# Varying a minibinder against a halobacterial DUF7344 protein

The target is a DUF7344 domain-containing protein from Halobacteria.

Target sequence: MSQTLTEFTDDLPRIADLTETERHTLLRDDRRRLVLDVFAERPSTVTLSEVATEIDAREGGYDADSDAVERVEVSLHHTHLPKMDELGVLSYRPETHHIVQ

Starting binder: MKMSEEEIKKLKEKGIEDYLKYFGIDEEDLSPDSYLSVLGEALVAAKKKKDPKFEKYKEIYKKYRDDAIEYAKKYGYDYLIEYLNKI

Predicted structure:
Amino acid sequence: MSQTLTEFTDDLPRIADLTETERHTLLRDDRRRLVLDVFAERPSTVTLSEVATEIDAREGGYDADSDAVERVEVSLHHTHLPKMDELGVLSYRPETHHIVQ
Amino acid sequence: MKMSEEEIKKLKEKGIEDYLKYFGIDEEDLSPDSYLSVLGEALVAAKKKKDPKFEKYKEIYKKYRDDAIEYAKKYGYDYLIEYLNKI
Repeated sequence: MSQTLTEFTDDLPRIADLTETERHTLLRDDRRRLVLDVFAERPSTVTLSEVATEIDAREGGYDADSDAVERVEVSLHHTHLPKMDELGVLSYRPETHHIVQ
Repeated sequence: MKMSEEEIKKLKEKGIEDYLKYFGIDEEDLSPDSYLSVLGEALVAAKKKKDPKFEKYKEIYKKYRDDAIEYAKKYGYDYLIEYLNKI
């Protein structure tokens, strides 16, 4: 778990400021790690749909379909993005579904 | 706005954890405020699947409908509320 953490510091400067407990909370979930990977590759503002599509592609290897991507969107919108926003590692604008670094 | 621990226990007895798994949500990651929104998503999915649990979830959702509307406006769930009001 801890050996993957340092790779994200350059892309999300607030990760270095987290306590050990906060970093564990952030990184214990595979989808939260994938969100960070997407932002390391796309340093601009992205939408919920764009991130969910990319995560679905990385998780299953299947062609993205609307039901699979929608399930990822549900988890991101209702749990992961709010939690990552609360930890200060990104800004999620739920009313517009935009994620800002 | 958040559901009581007793109400969450009732949802678990009615199988809400199957829908958490369906969405890929770990309960540990849910905030106290997000359980109500996840119930709304479960209601939509149950309706589509013709899952008999739909009526049970609908009964609980109705108790919190005004709170769910306020939460959805704050968190961009307008599409969800429009759908749920039709069912």

All structures and binding effects described here were predicted by computation, not measured in a laboratory.

## 1. Position 34

The variant with threonine in place of the binder's Ser34 was predicted to bind more strongly than the starting design. Both side chains only grazed target His78, and binder Tyr75 slipped off target Pro94, so the contacts did not explain the gain. This became the template, the design on which further changes were made.

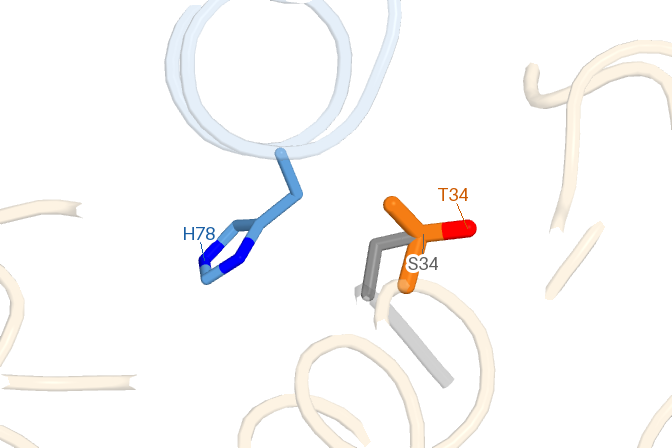
Threonine in place of Ser34 near target His78, with the old side chain gray, the new one orange and target residues blue. Dashes in these pictures mark polar contacts in a single prediction; the text follows the consensus of the predictions, so the two can differ.

## 2. Positions 22, 23, 24 and 73

Phenylalanine in place of Tyr22, histidine in place of Phe23, threonine in place of Gly24 and valine in place of Lys73 made predicted binding far worse. No reliable pose emerged. In the template, Tyr22 and Phe23, in the second helix, lay against target Arg71, and Phe23 also covered target Val74. Disturbing this aromatic pair was a plausible cause. The template stayed.

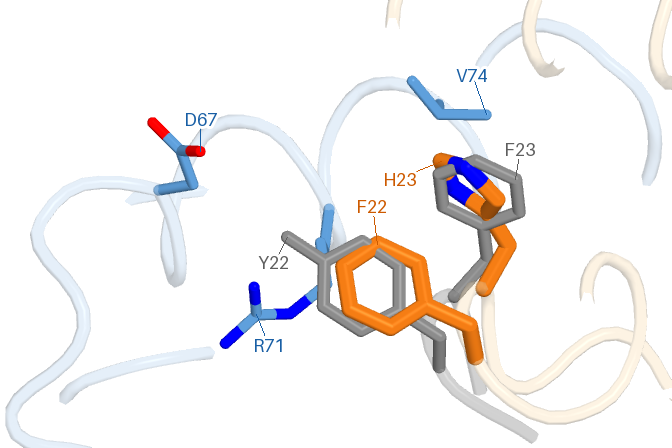
The changes at binder positions 22 and 23, with target Asp67, Arg71 and Val74.

## 3. Positions 23, 25, 48 and 77

With tyrosine in place of Phe23, threonine in place of Ile25, leucine in place of Lys48 and tryptophan in place of Tyr77, computed affinity fell steeply. The binder could not be placed with confidence. Ile25 had rested on target Ser75 and Thr79, and hydroxyls here and at position 23 may have suited these close-packed sites poorly. The changes were dropped.

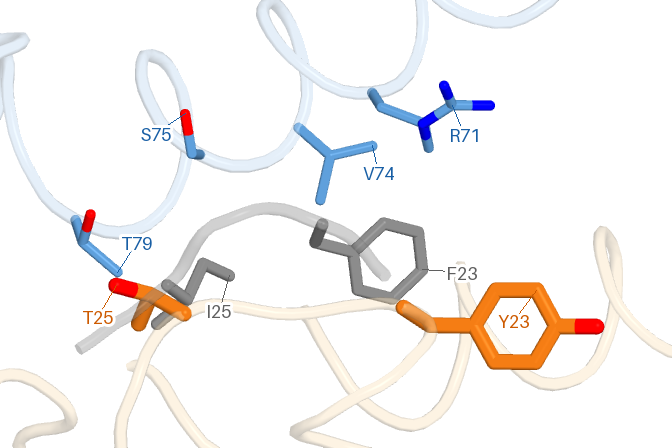
The changes at positions 23 and 25, overlaid on the template's pose, with target Arg71, Val74, Ser75 and Thr79.

## 4. Positions 14, 38, 53 and 57

The variant with tyrosine in place of Lys14, isoleucine in place of Val38, arginine in place of Lys53 and phenylalanine in place of Tyr57 kept roughly the template's modelled strength. Ile38 leaned on target His78, which valine had only brushed, and binder Gly76 gained a backbone hydrogen bond to target His97. The other changed positions had no lasting contact. The template was retained.

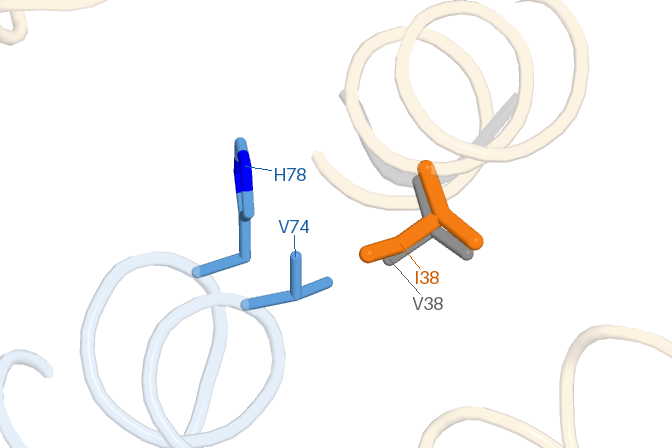
Isoleucine in place of Val38, with target Val74 and His78.

## 5. Positions 23, 74 and 80

Swapped into the template, serine in place of Phe23, methionine in place of Lys74 and histidine in place of Leu80 severely impaired predicted binding. No dependable pose remained. Lys74 and Leu80 had made little or no contact, so suspicion fell on losing the ring over target Arg71 and Val74. None was kept.

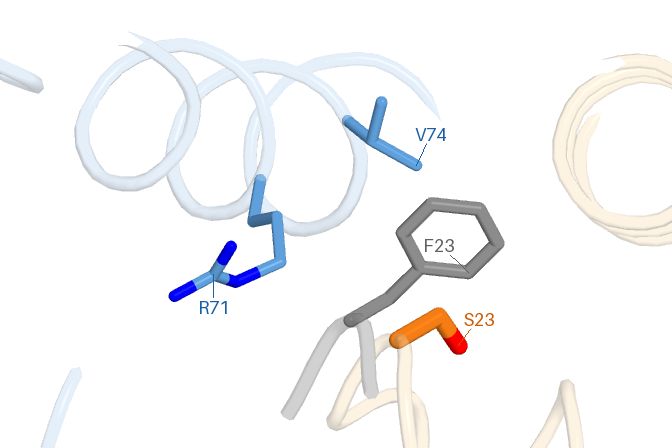
Serine in place of Phe23, overlaid on the template's pose, with target Arg71 and Val74.

## 6. Positions 22, 24 and 29

The variant with glutamate in place of Tyr22, glutamine in place of Gly24 and glutamate in place of Asp29 was expected to bind far more weakly. Its position was uncertain. Binder Asp29 had formed salt bridges with target Arg28 and Arg32. Glutamate preserved that charge, but its extra length, the missing ring or a side chain at the loop glycine could each have hurt. It was set aside.

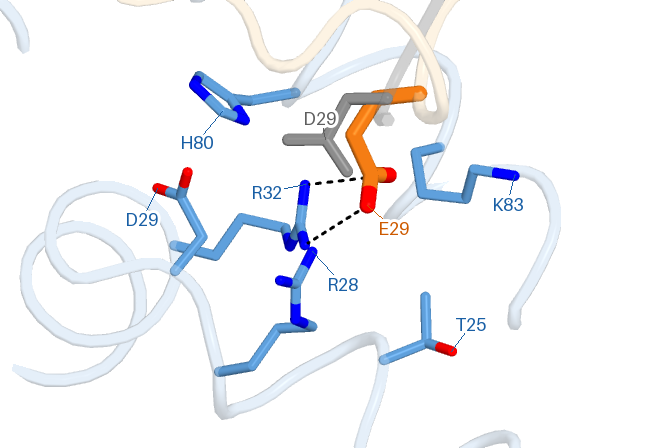
Glutamate in place of binder Asp29, with target residues including Arg28, Arg32 and Lys83.

## 7. Positions 23, 25, 28 and 41

Isoleucine in place of Phe23, valine in place of Ile25, asparagine in place of Glu28 and aspartate in place of Glu41 worsened computed binding greatly. No convincing complex formed. Glu28 had paired with target Arg28, while Glu41 had touched target Val74 and hydrogen-bonded to His78. Every replacement was smaller, so lost reach may have mattered. The template stood.

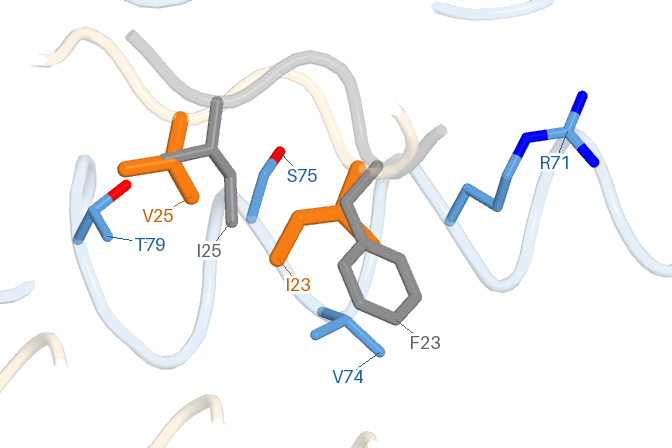
The changes at positions 23 and 25, with target Arg71, Val74, Ser75 and Thr79.

## 8. Position 35

With tryptophan in place of Tyr35, predicted affinity rose. Neither ring, in the third helix, touched the target consistently. Binder Val38 settled against target His78 while binder Tyr77 left target His77, suggesting an indirect effect on how the helix sat. This became the template.

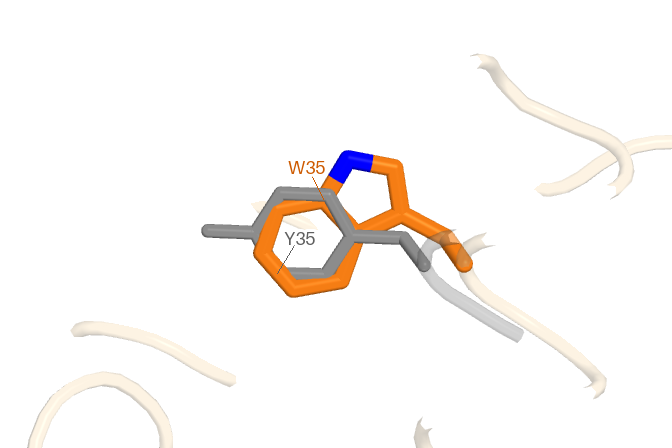
Tryptophan in place of Tyr35, with no target residue near enough to draw.

## 9. Positions 29, 73, 76 and 79

The variant with tyrosine in place of Asp29, histidine in place of Lys73, glutamine in place of Gly76 and histidine in place of Tyr79 lost much of the template's modelled strength. Tyr29 hydrogen-bonded to target Arg32 but could not replace aspartate's salt bridges. Gln76 met target Glu95, giving up glycine's backbone bond to target His77, and both new histidines lacked steady contact. Binder Glu41 also lost its bond to target His78 and approached the like-charged target Glu70. Poorer charge matching probably contributed, and the variant was discarded.

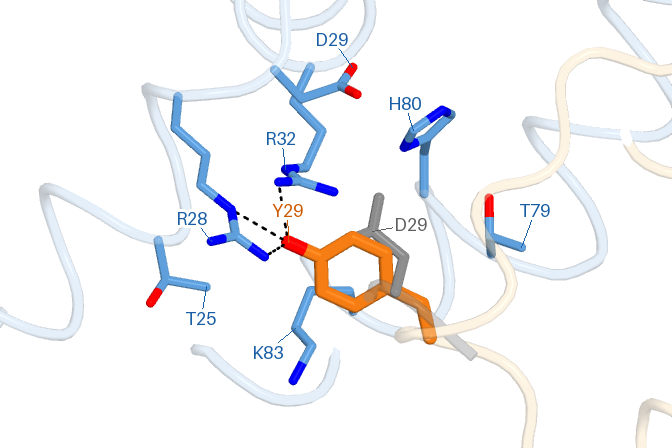
Tyrosine in place of binder Asp29, with target residues including Arg28, Arg32, Thr79 and Lys83.

## 10. Position 48

Arginine in place of Lys48 left predicted binding essentially unaltered. Either cation formed a salt bridge from the third helix to target Glu70, so the two seemed interchangeable. Lysine stayed.

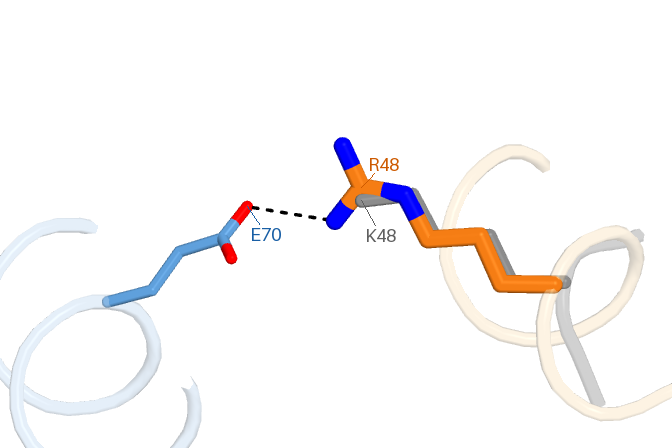
Arginine in place of Lys48, with target Glu70.

## 11. Position 75

The variant with glutamate in place of Tyr75 was expected to bind more weakly than the template. Tyrosine's backbone, in the fourth helix, had hydrogen-bonded to target His77, whereas glutamate merely skimmed target Pro94. Binder Tyr77 regained target His77, but Val38 left target His78. In this setting the acid apparently found no partner, and it was not adopted.

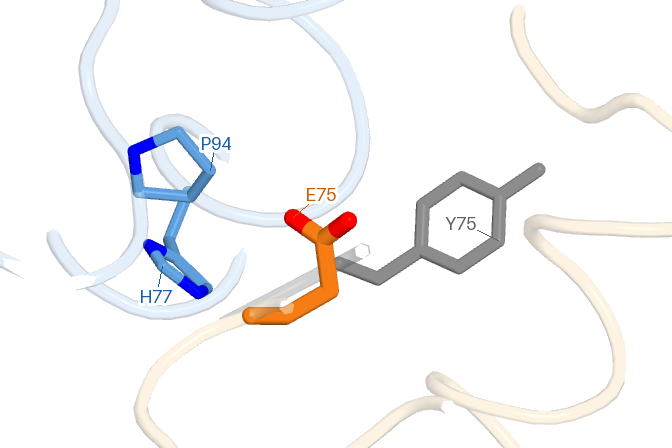
Glutamate in place of Tyr75, with target His77 and Pro94.

## 12. Positions 23, 25, 29 and 41

Tyrosine in place of Phe23, proline in place of Ile25, serine in place of Asp29 and glycine in place of Glu41 sharply worsened modelled binding. No trustworthy pose survived. All had been contact residues, and the acids facing target Arg28, Arg32 and His78 were gone, so blame could not be apportioned. The template remained.

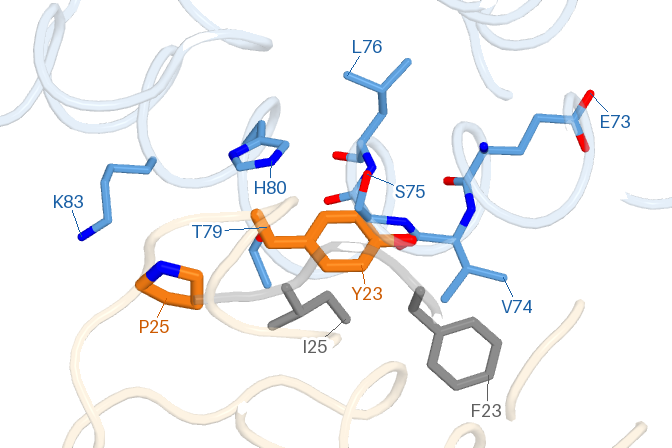
The changes at positions 23 and 25, overlaid on the template's pose, with target residues including Val74, Ser75 and Thr79.

## 13. Position 77

With leucine in place of Tyr77, computed affinity fell. This loop residue switched from target His78 to His77. Binder Val38 also lost target His78, and Tyr75 lost its backbone bond to target His77, suggesting that the surrounding fit had loosened in this template. Tyrosine was retained.

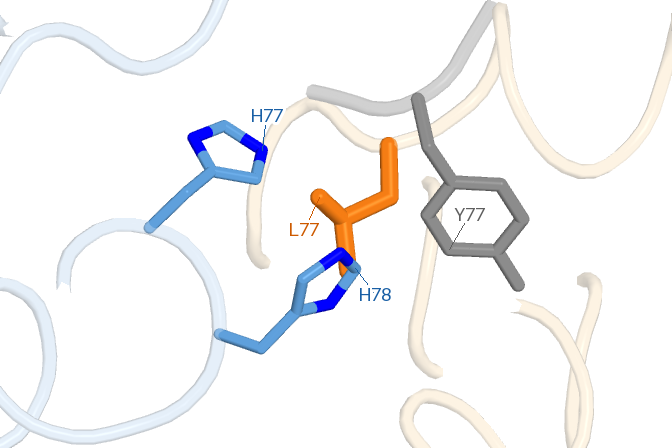
Leucine in place of Tyr77, with target His77 and His78.

## 14. Positions 23, 25, 73 and 76

The variant with serine in place of Phe23, histidine in place of Ile25, glutamine in place of Lys73 and asparagine in place of Gly76 lost a great deal of predicted strength. It had no well-defined pose. Polar side chains replaced the hydrophobic cover over target Val74 and Thr79, a likely cause, though Gly76 had also bonded to target His77. Nothing was carried forward.

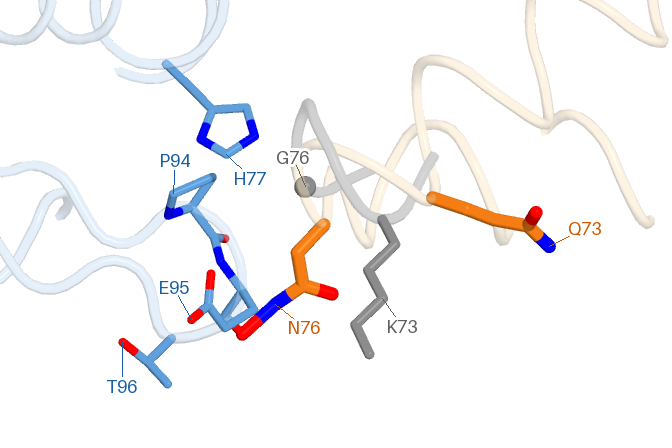
The changes at positions 73 and 76, with target His77, Pro94, Glu95 and Thr96.

## 15. Position 37

Swapped in alone, leucine in place of Ser37 badly impaired modelled binding. Leucine still lay against target His78 but could not supply serine's hydrogen bond. Val38 lost that histidine too, and Tyr75 lost its bond to target His77. The polar contact seemed to matter in this template, which was kept.

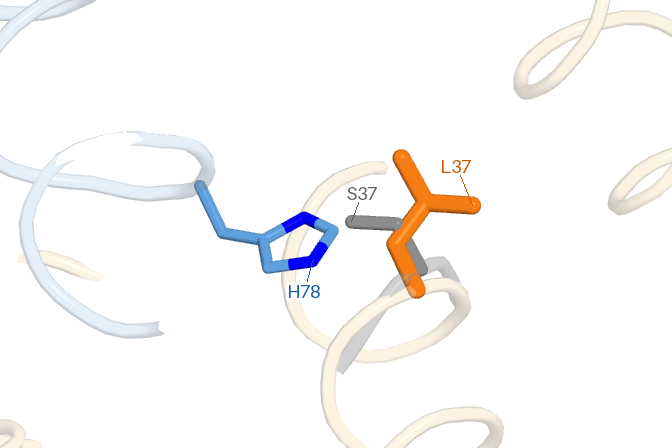
Leucine in place of Ser37, with target His78.

## 16. Positions 1, 71 and 75

The variant with serine in place of Met1, lysine in place of Tyr71 and glutamate in place of Tyr75 was predicted to bind more strongly. Unlike in variant 11, Glu75 hydrogen-bonded to target His77, rested on Pro94 and made a backbone bond to His97. Binder Tyr77 gained contact with target His77 and His97, while Ser37 lost its bond to target His78 and Val38 its packing there. Positions 1 and 71 made no steady contact, but may have helped the acid settle differently. This became the template.

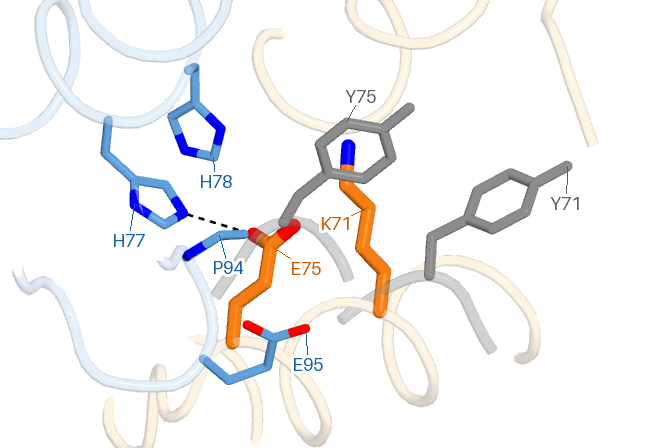
The changes at positions 71 and 75, with the old binder overlaid on the new pose, beside target His77, His78, Pro94 and Glu95.

## 17. Positions 28, 37, 77 and 83

Valine in place of Glu28, leucine in place of Ser37, leucine in place of Tyr77 and arginine in place of Tyr83 improved predicted binding. Arg83, in the fifth helix, formed a salt bridge with target Glu70, which Lys48 released. Val28 gave up the salt bridge to target Arg28. Binder Tyr22, Phe23 and Gly24 gained hydrogen bonds to target Arg71, Ser75 and His80, respectively.

Leu37 lay on target His78, and Leu77 kept His77 but not His97. Each leucine had hurt alone in the previous template. Here Ser37 had already lost its hydrogen bond, perhaps making its replacement cheaper. No single change could be credited, and all were kept.

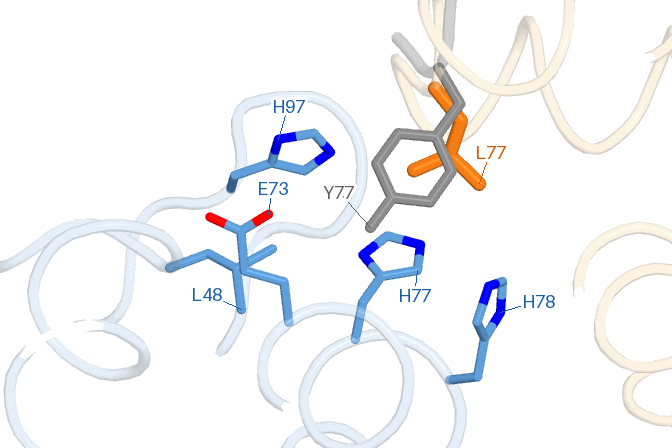
Leucine in place of Tyr77, with target residues including His77, His78 and His97.

## What this target wants from a binder

Variant 17 was the best overall, predicted to bind far better than the starting design and with a confidently modelled interface.

Final binder: SKMSEEEIKKLKEKGIEDYLKYFGIDEVDLSPDTWLLVLGEALVAAKKKKDPKFEKYKEIYKKYRDDAIEKAKKEGLDYLIERLNKI

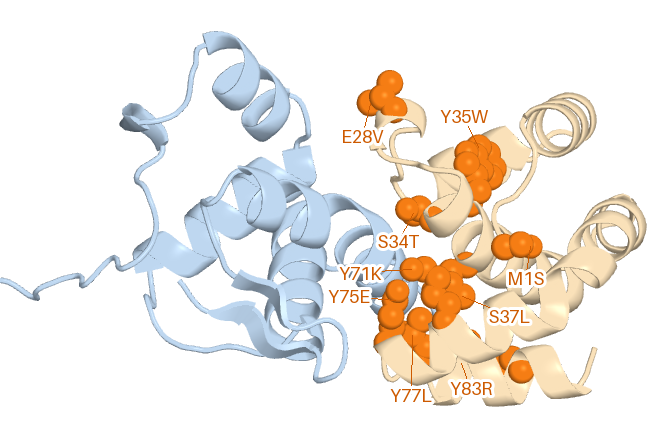
The final complex, with the target pale blue, the binder pale orange and side chains that differ from the start as orange spheres.

The predictions favored keeping the binder's Tyr22, Phe23, Gly24 and Ile25: aromatics against target Arg71 and Val74, a glycine, then a hydrophobe over Ser75 and Thr79. Every variant that altered this stretch lost its pose, although each carried several changes.

They also favored complementary charges. Binder Asp26 and Asp29 met target Arg28, with Asp29 also reaching Arg32, while binder Lys48 and Arg83 paired with target Asp67 and Glu70, respectively. The acid at position 28 proved dispensable in the final combination.

Target His78 was best served by close packing from binder Thr34, Leu37 and Val38, with a hydrogen bond from Glu41. Target His77 took a hydrogen bond from binder Glu75 and packing from Leu77.

The predictions argued against disturbing positions 22 to 25, replacing the binder's Asp29 or shortening its Glu41, though none was tested alone. They also cautioned against making the changes at 37, 75 and 77 in isolation, since each was unfavorable alone and was accepted only in combination.